# A nanobody against UPF0122 protein IAB59_05715

## The starting design

The starting design was a 123-residue nanobody set against a largely helical surface of UPF0122 protein IAB59_05715, from the Terrabacteria group. All complexes described here were modelled, and the binding outcomes drawn from them are predictions rather than measurements.

Target sequence: MEELVYYTILYDIYGSLLTEKQKDYFEEYYFKNLSLSELANKYNISRNAIHKQIKETIKRLENYEDNLHLAKKNEMLENIITNISDEELKRKLQEVISL

Starting nanobody: DVQLVESGGGLVQPGGSLRLSCAASGFTLSLYTAGWFRQAPGKEREFIGAILPRSGLAFYAVSVKGRFTISRDNSKNTLYLQMNSLRPEDTAVYYCAAVGASRTFSIESIAYWGQGTLVTVSS

Computed backbone of the complex, before any changes:
């Protein structure tokens, strides 16, 4: 469950850098809750092929994060923001986090 | 001050539909992961679904998949929950919630809660 939520955060950040097919498979599996079997039937390929494509997409998202650290940087910024009392500054910093 | 205010709850017959609204003030809703929980009498708050800030993709609990739709109108700073094919087990107080974009959408992580709106599904 924690892994699933983390992958949705990475997807929200880096998903636009993926190919259309990678986006389709990832979104249908994680956001639309289609099973690997349902996806295999839909795309007329093996269940193992679907699973492999999703794993490769996850590795690509993780590679972006390993090199760019945007998810980690945003987490660190939100921790800092928690201690700020100035609401307007918090709003501006939240805009940076959500860019 | 930061506020989330739900509206649109009420009494509806099984098979019916309702649309809930959640107006946000004091912060920009589209910068957060925003969504809905519900709490039936005597039960814990249950995740329903949420919408991601950047992509605008929504994800849902299995129990409401295909029946409920979350949308967000950024110009009105408002979150919506369209509920179709309602069942008696959907009876609950429905809560709007928001969490920072780097956080999990979970009860423990929620930064802002609404006060709730009651939905009763009864024949």
């Amino acid at each position: 469950m924690e892994e699933l939520v983390y992958y949705t955060i990475l997807y929200d950040i880096y998903g636009s850098l993926l190919t259309e097919k990678q986006k389709d498979y990832f979104e249908e599996y994680y956001f639309k809750n289609l099973s690997l079997s349902e996806l295999a039937n839909k795309y007329n390929i093996s269940r193992n092929a679907i699973h492999k494509q999703i794993k490769e997409t996850i590795k690509r998202l993780e590679n972006y994060e390993d090199n760019l650290h945007l998810a980690k940087k945003n987490e660190m910024l939100e921790n800092i923001i928690t201690n700020i009392s100035d609401e307007e500054l918090k709003r501006k910093l939240q805009e940076v986090i959500s860019l | 001050d930061v506020q989330l205010v739900e509206s649109g709850g009420g009494l509806v017959q099984p098979g019916g539909s309702l649309r809930l609204s959640c107006a946000a003030s004091g912060f920009t809703l589209s910068l957060y992961t925003a969504g809905w929980f519900r709490q039936a009498p005597g039960k814990e708050r249950e995740f329903i679904g949420a919408i991601l800030p950047r992509s605008g993709l929504a994800f849902y609990a299995v129990s409401v998949k295909g029946r409920f739709t979350i949308s967000r109108d950024n110009s009105k700073n408002t979150l919506y929950l369209q509920m179709n094919s309602l069942r008696p087990e959907d009876t609950a107080v429905y809560y709007c919630a928001a969490v920072g974009a780097s956080r999990t959408f979970s009860i423990e992580s929620i930064a802002y809660w609404g006060q709730g709106t009651l939905v009763t599904v009864s024949s």

Numbering runs sequentially along each chain, without an antibody scheme. In the binder's CDR2 loop, Leu52, Pro53, Arg54 and Ser55 gathered around target Asp12, while Leu52, Leu57 and Phe59 lay against target Phe31. In CDR1, Leu31 and Tyr32 met the target's C-terminal helix. CDR3 reached target Val5 and the region around target Glu78.

Each candidate was compared with the baseline, meaning the best design up to that point.

## L52N and S102Q

Introducing L52N and S102Q together was predicted to lower binding sharply. Binder Leu52 had touched target Asp12 and Phe31, and binder Ser102 had hydrogen-bonded to target Glu78. The candidate could not be placed reliably, so its contacts were unknown. A polar asparagine may have suited the aromatic neighbour poorly, but neither swap could be blamed individually.

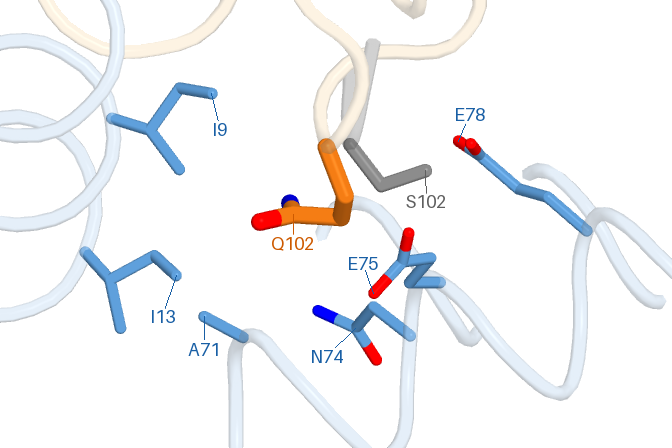
The S102Q swap, with the old side chain in gray, the new one in orange and target residues including Asn74, Glu75 and Glu78 in blue. The close-ups each come from a single predicted structure, whose polar contacts are dashed; the text follows the consensus of the predictions, so the two can differ.

## A58L

As I read the prediction, A58L was a loss for binding. Alanine and leucine both only grazed target Phe31. However, binder Leu52 and Phe59 lost their packing against that ring, and binder Lys65 its packing against target Asn33, suggesting that the extra bulk disturbed its neighbours.

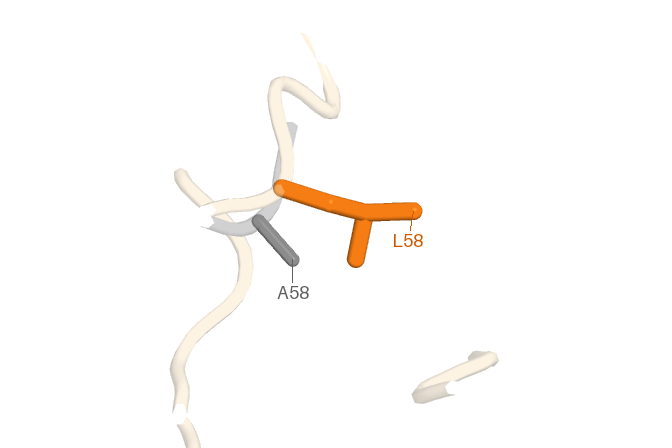
The A58L swap, with no target residue near enough to draw.

## P53E

P53E made predicted binding stronger, and this candidate became the baseline. Proline had rested against target Asp12, whereas glutamate put a like charge beside it, and binder Arg54 lost its salt bridge there. CDR3 gained contacts with target Asn74 but gave up others with target Glu75 and Glu78. These mixed changes did not readily explain the gain.

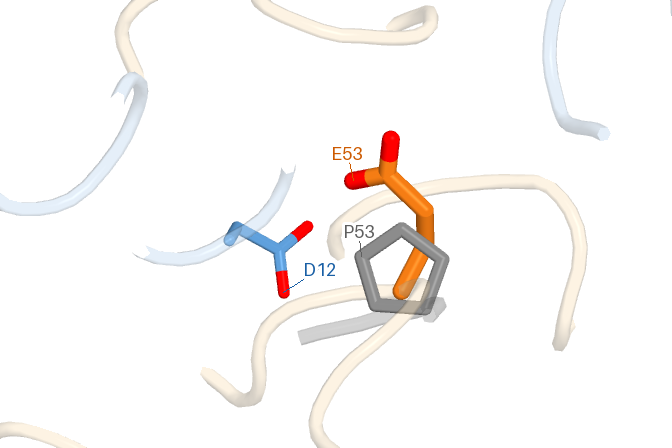
The P53E swap beside target Asp12.

## Y32F

The Y32F candidate's predicted affinity was, it seemed, far lower than the baseline's. Phenylalanine still lay against target Gln94 but lacked the hydroxyl, and the hydrogen bond that tyrosine made there in this baseline was gone. Binder Ala101 also left target Asn74. Either loss may have mattered in a binder carrying Glu53.

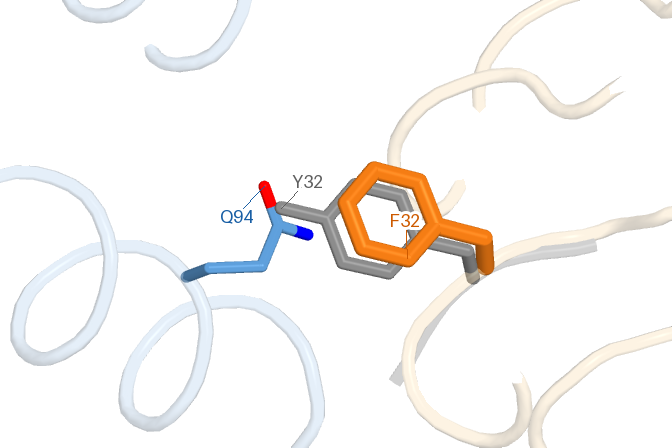
The Y32F swap beside target Gln94.

## Y32F and E53P

Taken as a pair, Y32F and E53P appeared to favor binding in the model, and both were carried forward. Binder Phe32 again touched target Gln94 without a hydrogen bond. Restoring proline removed the like charge beside target Asp12, and the salt bridge from binder Arg54 returned. Binder Leu52 also gained contact with target Thr8, and binder Phe47 with target Met1.

The new baseline differed from the start only by Y32F. That swap was therefore favorable alongside binder Pro53, although very costly alongside binder Glu53: its value depended on the surrounding sequence.

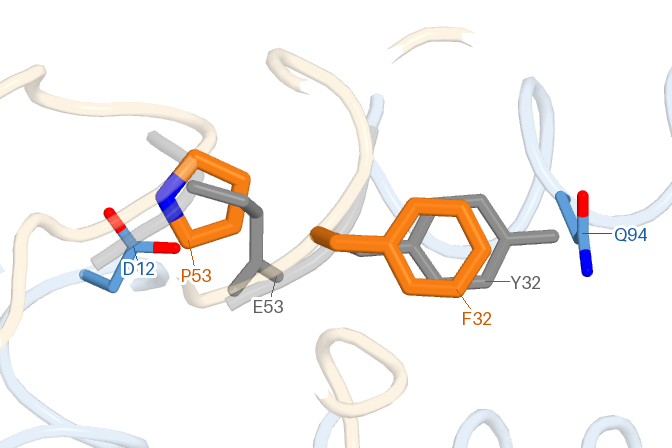
The Y32F and E53P swaps with target Gln94 and Asp12.

## S102G

Introducing S102G left predicted binding about the same, so the baseline stood. Serine had touched target Asn74, Glu75 and Glu78, hydrogen-bonding to the last through both side chain and backbone. Glycine kept only the backbone bond, while binder Thr104 gained contact with target Ile9. The serine side chain apparently brought little net benefit.

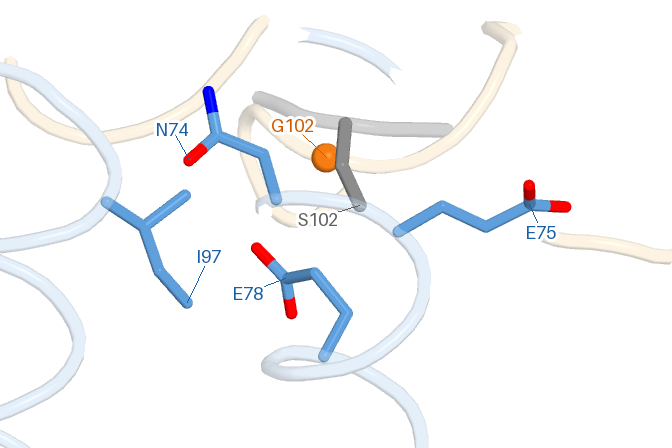
The S102G swap with target Asn74, Glu75, Glu78 and Ile97.

## L52I

By my reading, L52I was a large loss for computed binding. Isoleucine retained leucine's contacts with target Asp12 and Phe31 but missed target Thr8, and binder Ser55 lost its side-chain hydrogen bond to target Asp12. Since the two isomers are similarly hydrophobic, the likely problem was shape: isoleucine branches closer to the backbone.

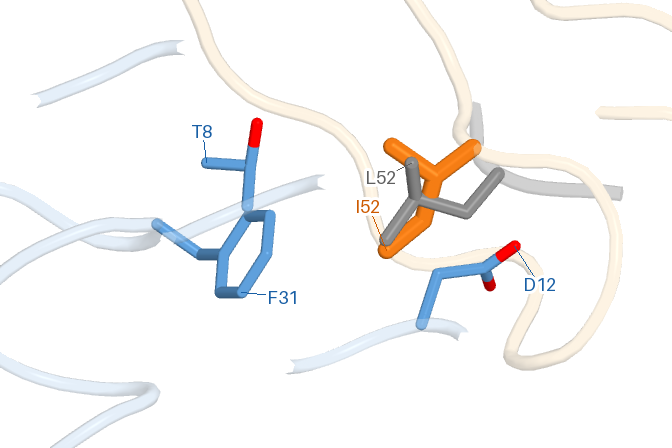
The L52I swap among target Thr8, Asp12 and Phe31.

## S55Y and F59E

Together, S55Y and F59E made predicted binding far weaker, and no dependable arrangement of the complex emerged. Binder Ser55 had hydrogen-bonded to target Asp12, and binder Phe59 had covered target Thr8 and Phe31. Bulk at the first site and charge at the second were both plausible causes, which this candidate could not separate.

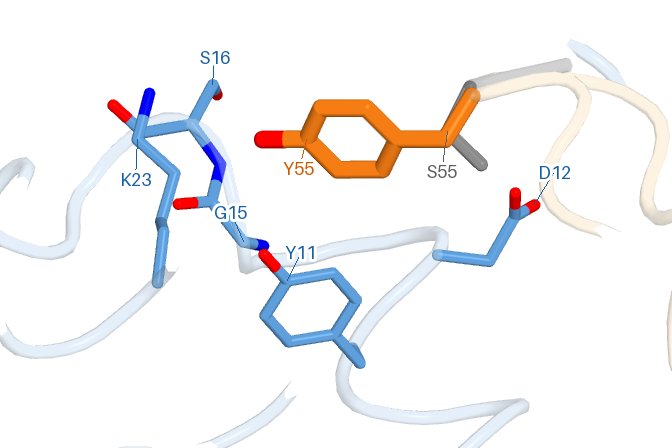
The S55Y swap with target Tyr11, Asp12, Gly15, Ser16 and Lys23.

## L31I

Compared with the baseline, the L31I candidate seemed to have much lower modelled affinity. Binder Leu31 had nestled against target Gln94, Glu95 and Ser98, with a backbone hydrogen bond to the last. Isoleucine lost that bond and the contact with target Glu95, perhaps because its earlier branch shifted the loop.

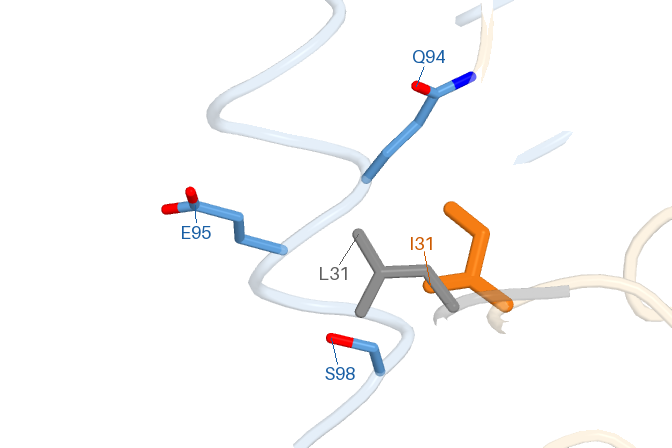
The L31I swap beside target Gln94, Glu95 and Ser98.

## F59N

Taken on its own, F59N appeared to disfavor binding in the prediction. Phenylalanine had spanned target Thr8 and Phe31, whereas asparagine reached only the latter. A small polar amide was probably a poor substitute for a broad ring on this partly aromatic surface.

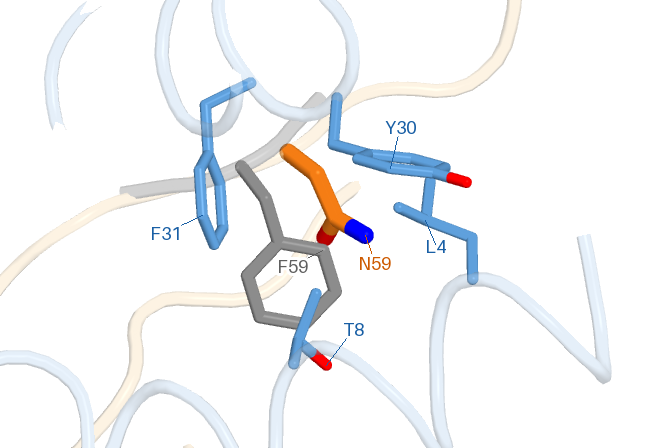
The F59N swap with target Leu4, Thr8, Tyr30 and Phe31.

## G26F

Introducing G26F lowered predicted binding. Neither residue at this CDR1 position made lasting contact with the target, and the only change was a new contact between binder Phe59 and target Leu4. The contacts did not explain the loss, though glycine may have allowed a backbone shape that the loop needed.

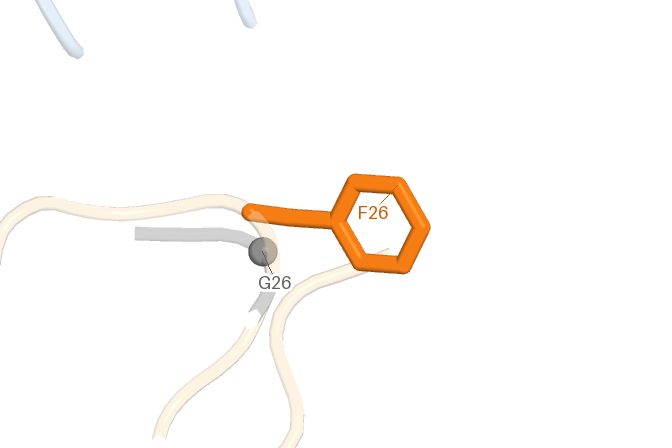
The G26F swap, with no target residue within drawing distance.

## R54S

The way I see it, R54S was a severe loss for predicted binding. Arginine had formed a salt bridge with target Asp12, touched target Ile13 and hydrogen-bonded to the backbone of target Ile97, Ser98 and Leu99. The serine candidate had no trustworthy placement, presumably because so short a side chain could not link these two parts of the target.

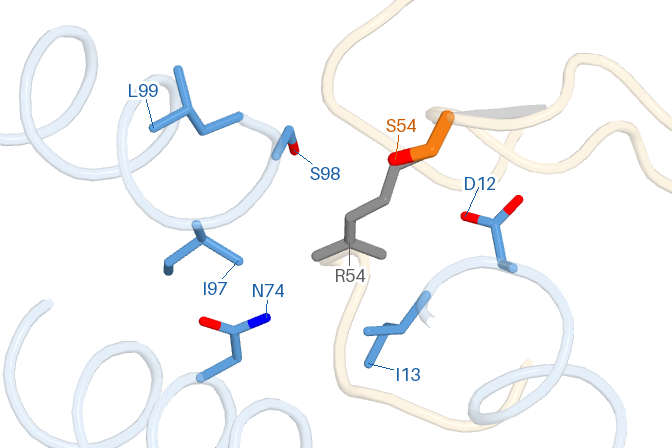
The R54S swap with target Asp12, Ile13, Ile97, Ser98 and Leu99.

## T104G

T104G made computed binding stronger and joined the baseline. Threonine had pressed against target Val5, while glycine only skimmed target Val5 and Ile9. Binder Phe47 also lost contact with target Met1. Reduced packing did not account for the gain, but glycine may have relieved crowding or backbone strain in CDR3.

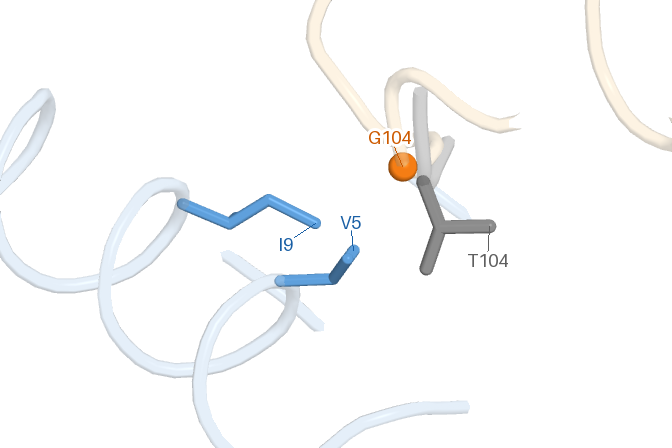
The T104G swap beside target Val5 and Ile9.

## S55F

Seemingly, the S55F candidate's predicted affinity fell far below the baseline's. The ring reached target Tyr11, Gly15 and Ser16, and the backbone bond to target Asp12 survived, but serine's side-chain bond was lost. Binder Leu57 and Phe59 also parted from target Tyr11 and Thr8, respectively, and binder Tyr60 lost a backbone bond to target Phe31. The new packing apparently could not repay these disruptions.

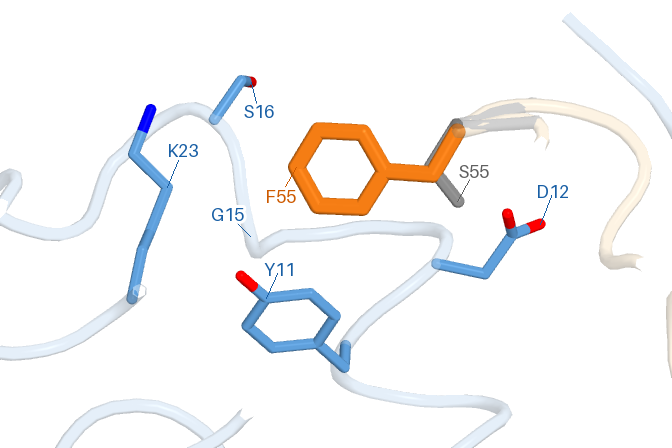
The S55F swap with target Tyr11, Asp12, Gly15, Ser16 and Lys23.

## R54E

By itself, R54E appeared to disfavor modelled binding heavily, and the candidate could not be positioned with confidence. Glutamate offered a negative charge where arginine had paired with target Asp12, and its side chain could not donate hydrogen bonds to the target's C-terminal backbone. Because neutral serine had also fared badly, losing arginine probably mattered even apart from repulsion.

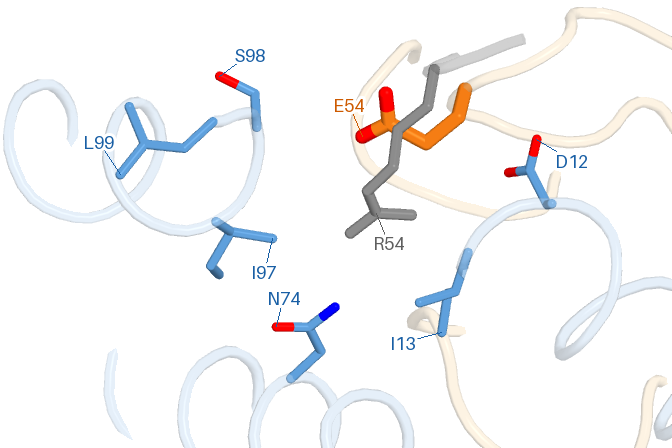
The R54E swap with target Asp12, Ile13, Ile97, Ser98 and Leu99.

## S102G alongside Gly104

Introducing S102G into the baseline that now carried Gly104 was predicted to raise binding, and the swap was kept. As before, glycine retained only the backbone bond to target Glu78. This time binder Ala101 gained contact with target Ser98, and binder Arg103 a hydrogen bond to target Thr82. Since the same swap had been about neutral with binder Thr104, the two glycines may have let CDR3 settle in a way that one alone did not.

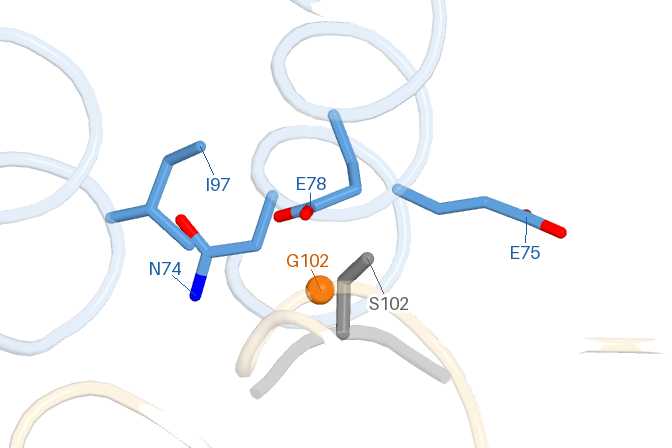
The S102G swap with target Asn74, Glu75, Glu78 and Ile97.

## The final design: Y32F, S102G and T104G

The best design overall carried Y32F, S102G and T104G. It was predicted to bind far better than the start, and its interface was modelled with confidence.

Final nanobody: DVQLVESGGGLVQPGGSLRLSCAASGFTLSLFTAGWFRQAPGKEREFIGAILPRSGLAFYAVSVKGRFTISRDNSKNTLYLQMNSLRPEDTAVYYCAAVGAGRGFSIESIAYWGQGTLVTVSS

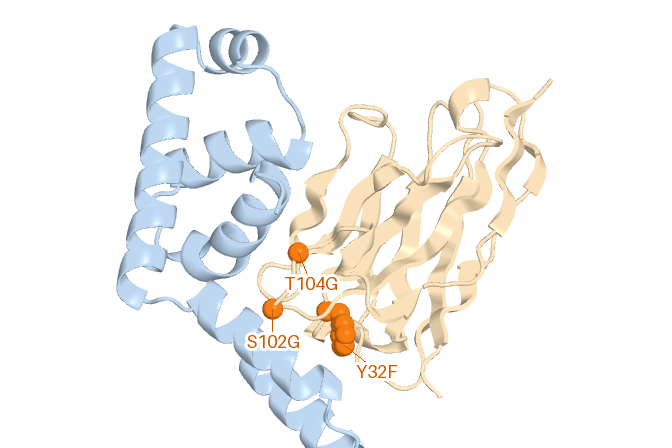
The whole final complex, with the target in pale blue, the binder in pale orange and the changes Y32F, S102G and T104G as orange spheres.

## What this target wants from a binder

The predictions favored a CDR2 built around target Asp12, with binder Arg54 linking that acid to the target's C-terminal backbone and a small Ser55 adding hydrogen bonds. Target Thr8 and Phe31 were best served by hydrophobic binder Leu52 and Phe59. In CDR1, the preferred residues were Leu31 and, provided binder Pro53 was present, Phe32. In CDR3, glycines at 102 and 104 did best, flanking an Arg103 that reached target Glu78, Asn79 and Thr82.

Within the binder, the predictions argued against isoleucine at 31 or 52, added bulk at 26, 55 or 58, a small polar residue at 59, and a short or acidic residue at 54. They also favored judging swaps in context, since both Y32F and S102G fared differently when just one other binder residue changed.